# An antibody Fv against a Campylobacter DUF4102 protein

The site on this Campylobacter DUF4102 domain-containing protein posed a mixed chemical problem. Its strands exposed aromatic and aliphatic side chains among many lysines, an arginine and a few acids, so a binder had to cover greasy surface while paying for every charge it took out of water. All structures and binding effects described here were computed, not measured.

Target: MLTQKDIVNISPKDKKFLISDSDNLFVLVYPSGKKSFVFDCKDPKTRKLKRITLGQFPQISIKEARDKKMR

Starting Fv: VH: QVQLVQSGAEVKETGESLNISCKVSGNSFTSSVTSWVRQMPGNGLEWMGRINLGNSDTNYRPSFQGHVTISADKSTSTAYLQWRSLKASDTAMYYCARYSTDDDDDDDDDDDDAIWGQGTMVTVSS VL: EIVMTQSPLTLPVTPGAPASISCRSSQSRLGGLALQGVDWYLQKPGQSPQLLIYLVRLRDSGVPDRFSGSGSGTDFTLKISRVEAEDVGVYYCMQVLHPLDFGQGTRLEIK

Binder residues carry H: or L: for the heavy or light chain, target residues have no prefix, and numbering is sequential along each chain. Each variant was compared with the parent, the best design up to that point.

Initially, CDR-L1 made backbone hydrogen bonds with L18 and S20, while CDR-L2 reached from F17 to R51. Both chains surrounded the loop bearing D14 and K15, and the acidic CDR-H3 extended toward Y30 and K34.

## CDR-H3 and the edge of CDR-L2

Introduced into the binder, H:D104L left the predicted affinity about the same. Neither aspartate nor leucine made a stable target contact from this CDR-H3 position, which probably explains why the charge mattered so little. The parent was kept.

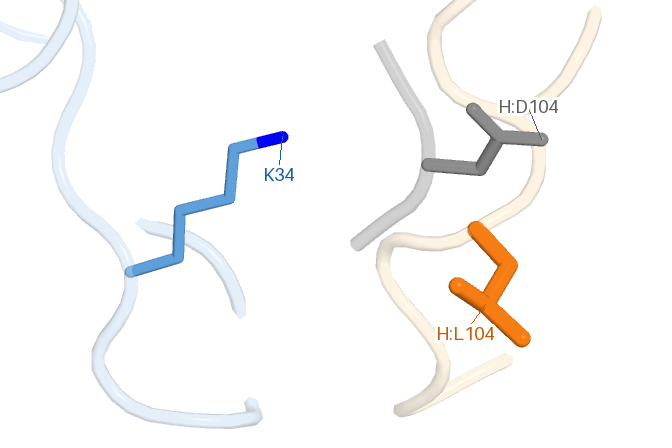
H:D104L and target K34, with the old side chain in gray, the new one in orange and the target in blue. In every panel, a dashed line is a polar contact in that particular model; the discussion ignores those that don't recur across predictions.

The L:L58E variant was predicted to bind better than the parent. In CDR-L2, leucine had simply rested against R51, whereas glutamate formed a salt bridge with it. A carboxylate presumably suited the guanidinium group better than a hydrocarbon did, and this variant became the parent.

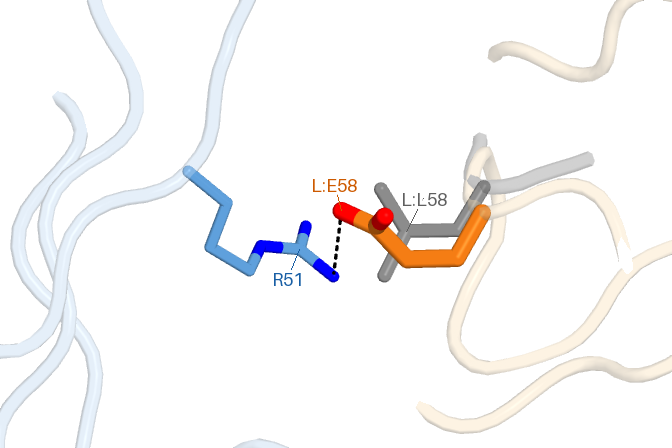
L:L58E beside target R51.

Against the parent, H:Y99R likely lost on predicted binding. Arginine lay against K15 from CDR-H3 as tyrosine had, but H:D103 lost its packing on Y30. Placing a positive charge beside a lysine was a plausible cause, and the tyrosine stayed.

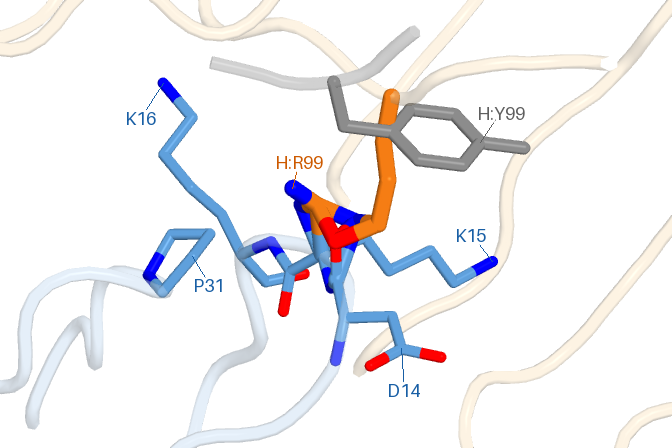
H:Y99R with target D14, K15, K16 and P31.

## The light chain across the strands

For L:L55F/L:V96W, the computed verdict was greatly weakened binding. In the parent, L:L55 of CDR-L2 nestled among K16, F17, L18 and L28 and made a backbone hydrogen bond to R51, while L:V96 of CDR-L3 touched K15. The variant could not be placed reliably on the target, so its contacts were unknown. Either aromatic ring may have been too bulky for its space, and both were dropped.

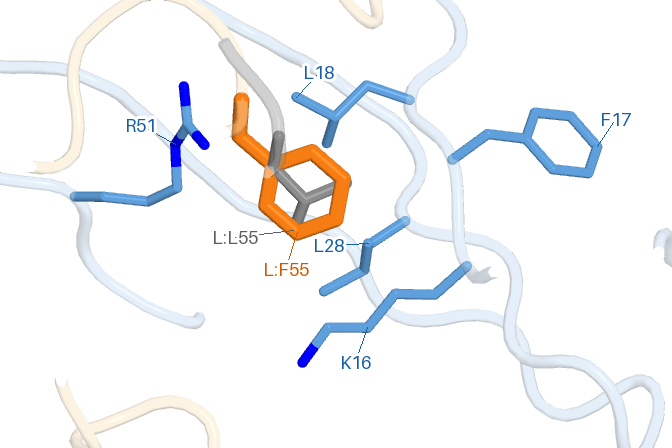
L:L55F with target K16, F17, L18, L28 and R51.

Bearing L:L35Y/L:Q36N, the binder was predicted to hold the target with about the same strength. Tyrosine covered F17 and I19 as leucine had. Asparagine gave up glutamine's packing on L18 and F26, gained a hydrogen bond to S20 and preserved the backbone bond with L18. This stretch of CDR-L1 seemed to rely substantially on its main chain. Neither mutation was kept.

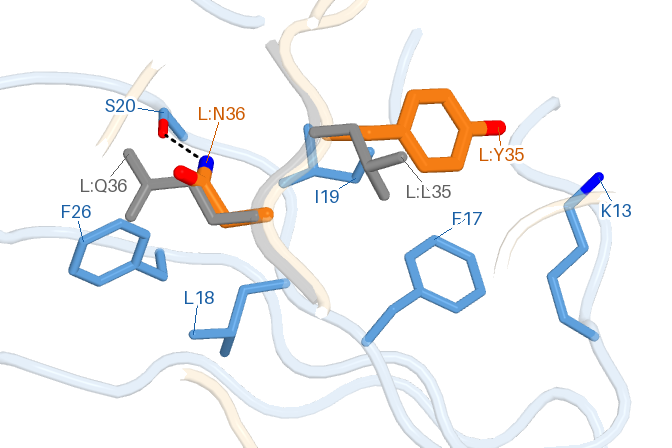
L:L35Y/L:Q36N with target K13, F17, L18, I19, S20 and F26.

## The L49 patch and the K15 loop

Introduced together, H:V33I/L:R57F improved the predicted affinity. Isoleucine in CDR-H1 sat against D14, as valine had. In CDR-L2, arginine had bridged to D40 and touched L49 and R51, at the price of holding its charge near R51. Phenylalanine surrendered the salt bridge but spread over D40, L49, K50 and R51.

Elsewhere, framework L:Y41 gained a hydrogen bond to K15, and L:R59 came near the like charge of K48. Broader packing and less repulsion from R51 could explain the gain, although neither mutation was tested alone. Both were carried forward.

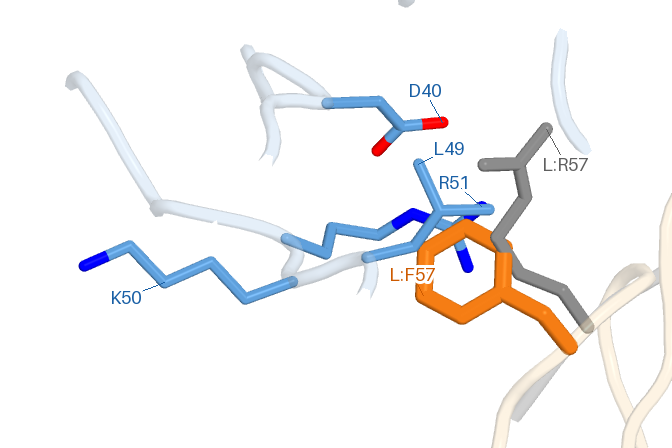
L:R57F with target D40, L49, K50 and R51.

The H:Y99H/L:F57L variant was predicted to associate less readily than the parent. Histidine kept tyrosine's packing on K15 and added a hydrogen bond to it, while leucine retained D40, L49 and R51 but no longer reached K50. Poorer coverage of that patch may have been responsible, though the paired change left this uncertain. The parent stood.

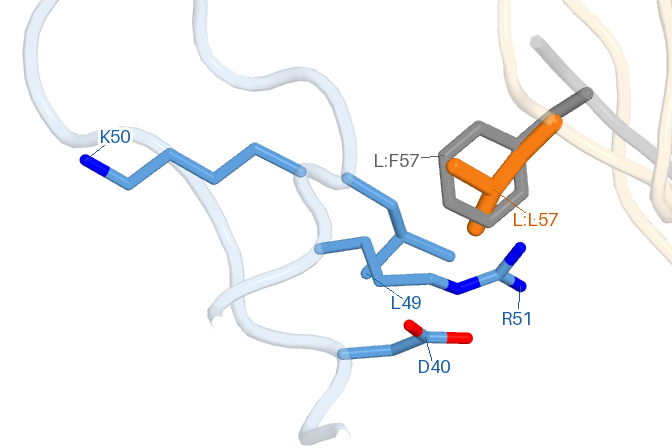
L:F57L with target D40, L49, K50 and R51.

Against the parent, H:Y99H/H:A114E likely won on computed binding. Histidine again lay against K15, and in the same CDR-H3 loop, glutamate formed a salt bridge with that lysine, which alanine had only grazed. The added charge pair was the most visible explanation, but a contribution from histidine could not be excluded. Both mutations entered the parent.

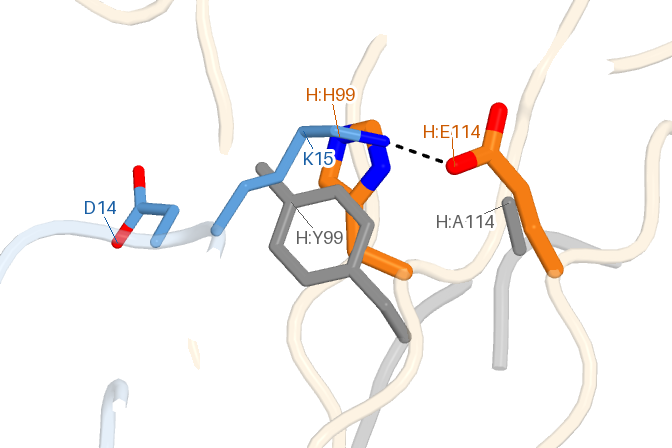
H:Y99H/H:A114E with target D14 and K15.

For H:I33L, the prediction was essentially unchanged binding. Both isomers packed against D14, suggesting that this CDR-H1 contact was indifferent to where the side chain branched. Isoleucine was retained.

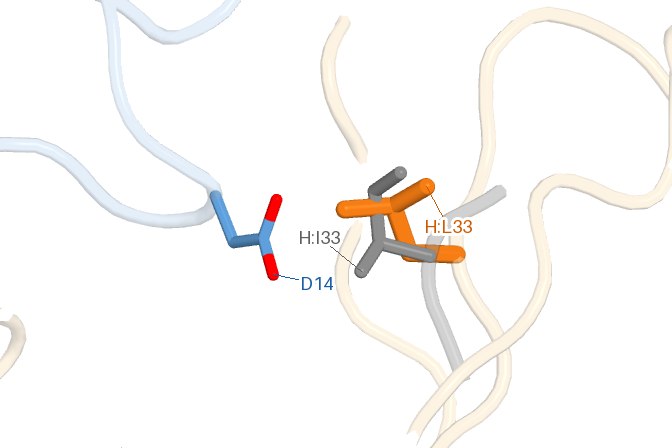
H:I33L beside target D14.

Bearing H:T101V/L:G37S, the binder was expected to bind about as strongly as the parent. Valine in CDR-H3 settled against P31, which threonine had only brushed, and serine in CDR-L1 reached F17 where glycine had no lasting contact. H:H99 gained a hydrogen bond to the D14 backbone and L:L97 met F17, but packing was lost between L:L30 and K13 and between L:Q36 and L18. These changes may have cancelled, and neither mutation was kept.

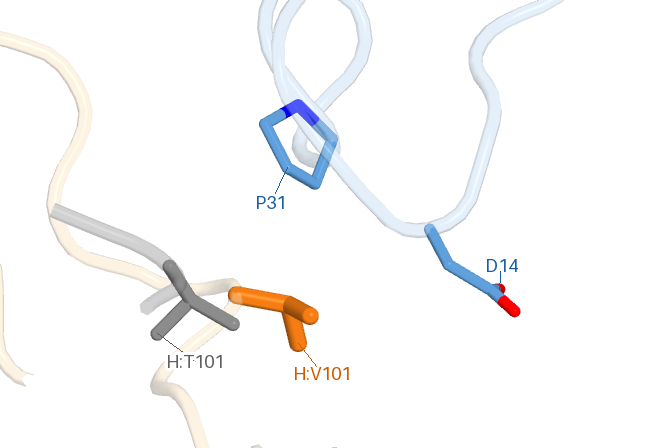
H:T101V with target D14 and P31.

Introduced into the binder, L:E58Y/L:V96D severely compromised the predicted affinity. Tyrosine exchanged the R51 salt bridge for packing on D40 and R51 and a hydrogen bond to D40. Aspartate touched K15 as valine had and bonded to its backbone, but formed no salt bridge.

Although H:H99 gained a bond to the D14 backbone, L:Q36 lost its packing on L18, L:L55 its backbone bond to R51, and L:F57 its contact with D40. Removing a charge pair and partly burying an unpaired acid could both have been costly. The variant was discarded.

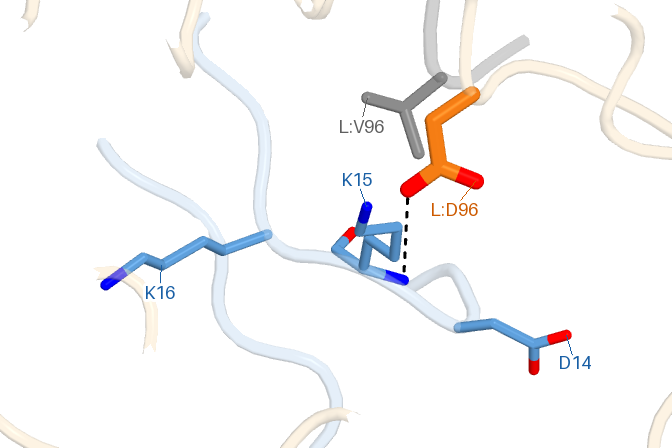
L:V96D with target D14, K15 and K16.

## CDR-L1 and the rim near K13

The L:A34F/L:L97W variant was predicted to associate about as readily as the parent. Phenylalanine made only the backbone hydrogen bond with S20 that alanine had made, and tryptophan in CDR-L3 skimmed K13 just as leucine had. Neither ring found new surface. H:D103 lost its packing on Y30, and L:L30 on K13 and F17, without evident cost. The parent was unchanged.

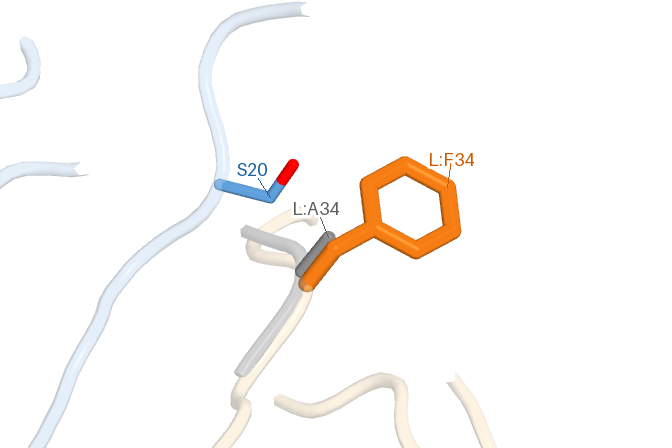
L:A34F beside target S20.

Against the parent, L:L30D/L:Q36Y likely tied on predicted binding. Leucine had packed against K13 and F17, whereas aspartate scarcely reached K13 and did not pair with it. Tyrosine reproduced glutamine's backbone bond with L18 and its packing on L18 and F26, and H:H99 picked up the D14 backbone. The L:L30 contacts appeared dispensable, and neither mutation was adopted.

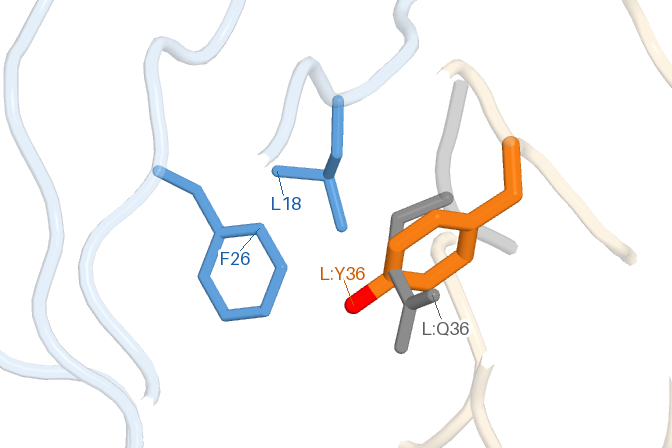
L:Q36Y with target L18 and F26.

## Light-chain contacts with K15 and the L49 patch

For L:F57M/L:V96D, the computed result was weaker binding. Methionine covered D40, L49, K50 and R51 as phenylalanine had. Aspartate, however, lost valine's packing on K15 and only grazed K16. L:M94 also came away from K15 and L:L30 from F17, while H:H99 bonded to the D14 backbone. The disturbance around K15 cast suspicion on the aspartate, and the pair was dropped.

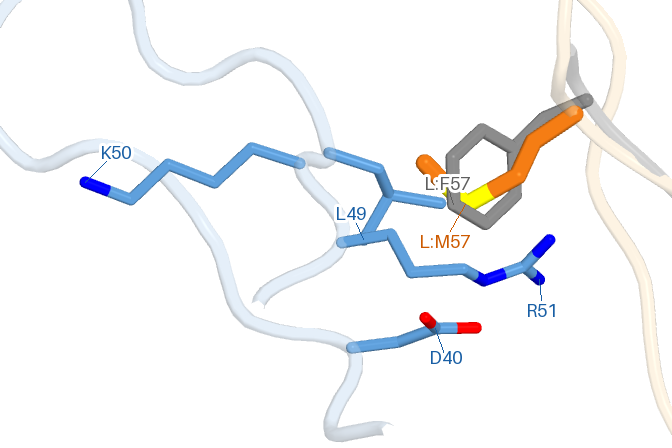
L:F57M with target D40, L49, K50 and R51.

Bearing L:D39T, the binder was predicted to bind with much the same strength. This CDR-L1 aspartate had formed a salt bridge with K15, and threonine made no persistent target contact. The loss may have been cushioned by H:E114, which still paired with K15, or by H:H99, which gained packing on D14 and a hydrogen bond to its backbone. The aspartate stayed.

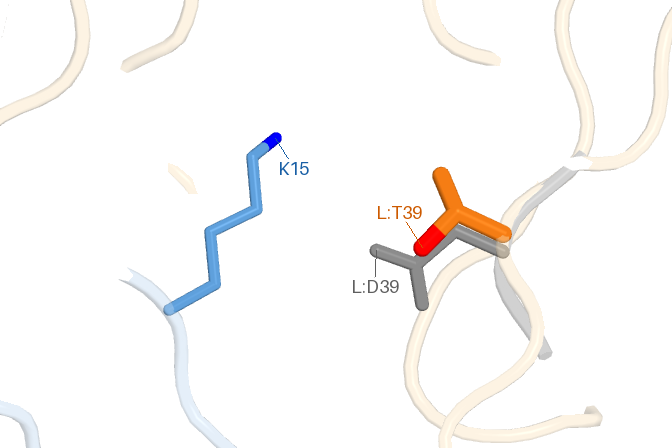
L:D39T and target K15.

Introduced alone, L:F57M roughly conserved the predicted affinity. Methionine again matched phenylalanine's reach over D40, L49, K50 and R51, so an aromatic ring seemed unnecessary. H:H99 bonded to the D14 backbone and L:L97 met F17, while H:D103 lost its packing on Y30. The tie pointed to L:V96D as the liability in L:F57M/L:V96D. Phenylalanine was retained.

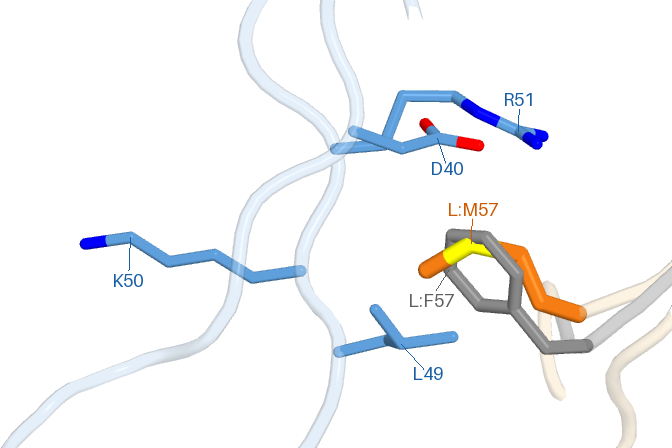
L:F57M beside target D40, L49, K50 and R51.

## The whole interface

The best design carried H:V33I/H:Y99H/H:A114E/L:R57F/L:L58E. It was predicted to bind far better than the starting Fv, and its interface was modelled with confidence.

Final Fv: VH: QVQLVQSGAEVKETGESLNISCKVSGNSFTSSITSWVRQMPGNGLEWMGRINLGNSDTNYRPSFQGHVTISADKSTSTAYLQWRSLKASDTAMYYCARHSTDDDDDDDDDDDDEIWGQGTMVTVSS VL: EIVMTQSPLTLPVTPGAPASISCRSSQSRLGGLALQGVDWYLQKPGQSPQLLIYLVFERDSGVPDRFSGSGSGTDFTLKISRVEAEDVGVYYCMQVLHPLDFGQGTRLEIK

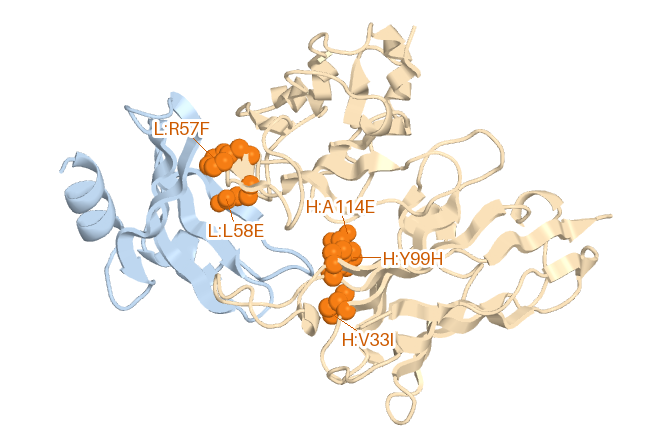
The final complex, with the target in pale blue, the binder in pale orange and the side chains that differ from the start as orange spheres.

The predictions favored acids placed where they could actually pair with the target's bases: glutamate at L:58 for R51 and, alongside histidine at H:99, glutamate at H:114 for K15. At L:57 they favored an uncharged side chain able to span D40, L49, K50 and R51, with phenylalanine and methionine serving about equally.

Beneath these contacts lay the CDR-L1 backbone bonds to L18 and S20, leucine at L:55 on the hydrophobic strands, and valine at L:96 against K15. H:R50 paired with D14 and L:L33 covered D6, I10 and I19, though neither was varied. The CDR-L1 side chains that were changed proved tolerant, as did H:101, H:104 and L:97.

The predictions disfavored arginine at H:99 and aspartate at L:96, so merely putting an acid near K15 was not enough. On the less certain evidence of paired mutations, they also argued against enlarging L:55 and L:96 to aromatics together, shortening L:57 to leucine, and trading the L:58 glutamate for tyrosine.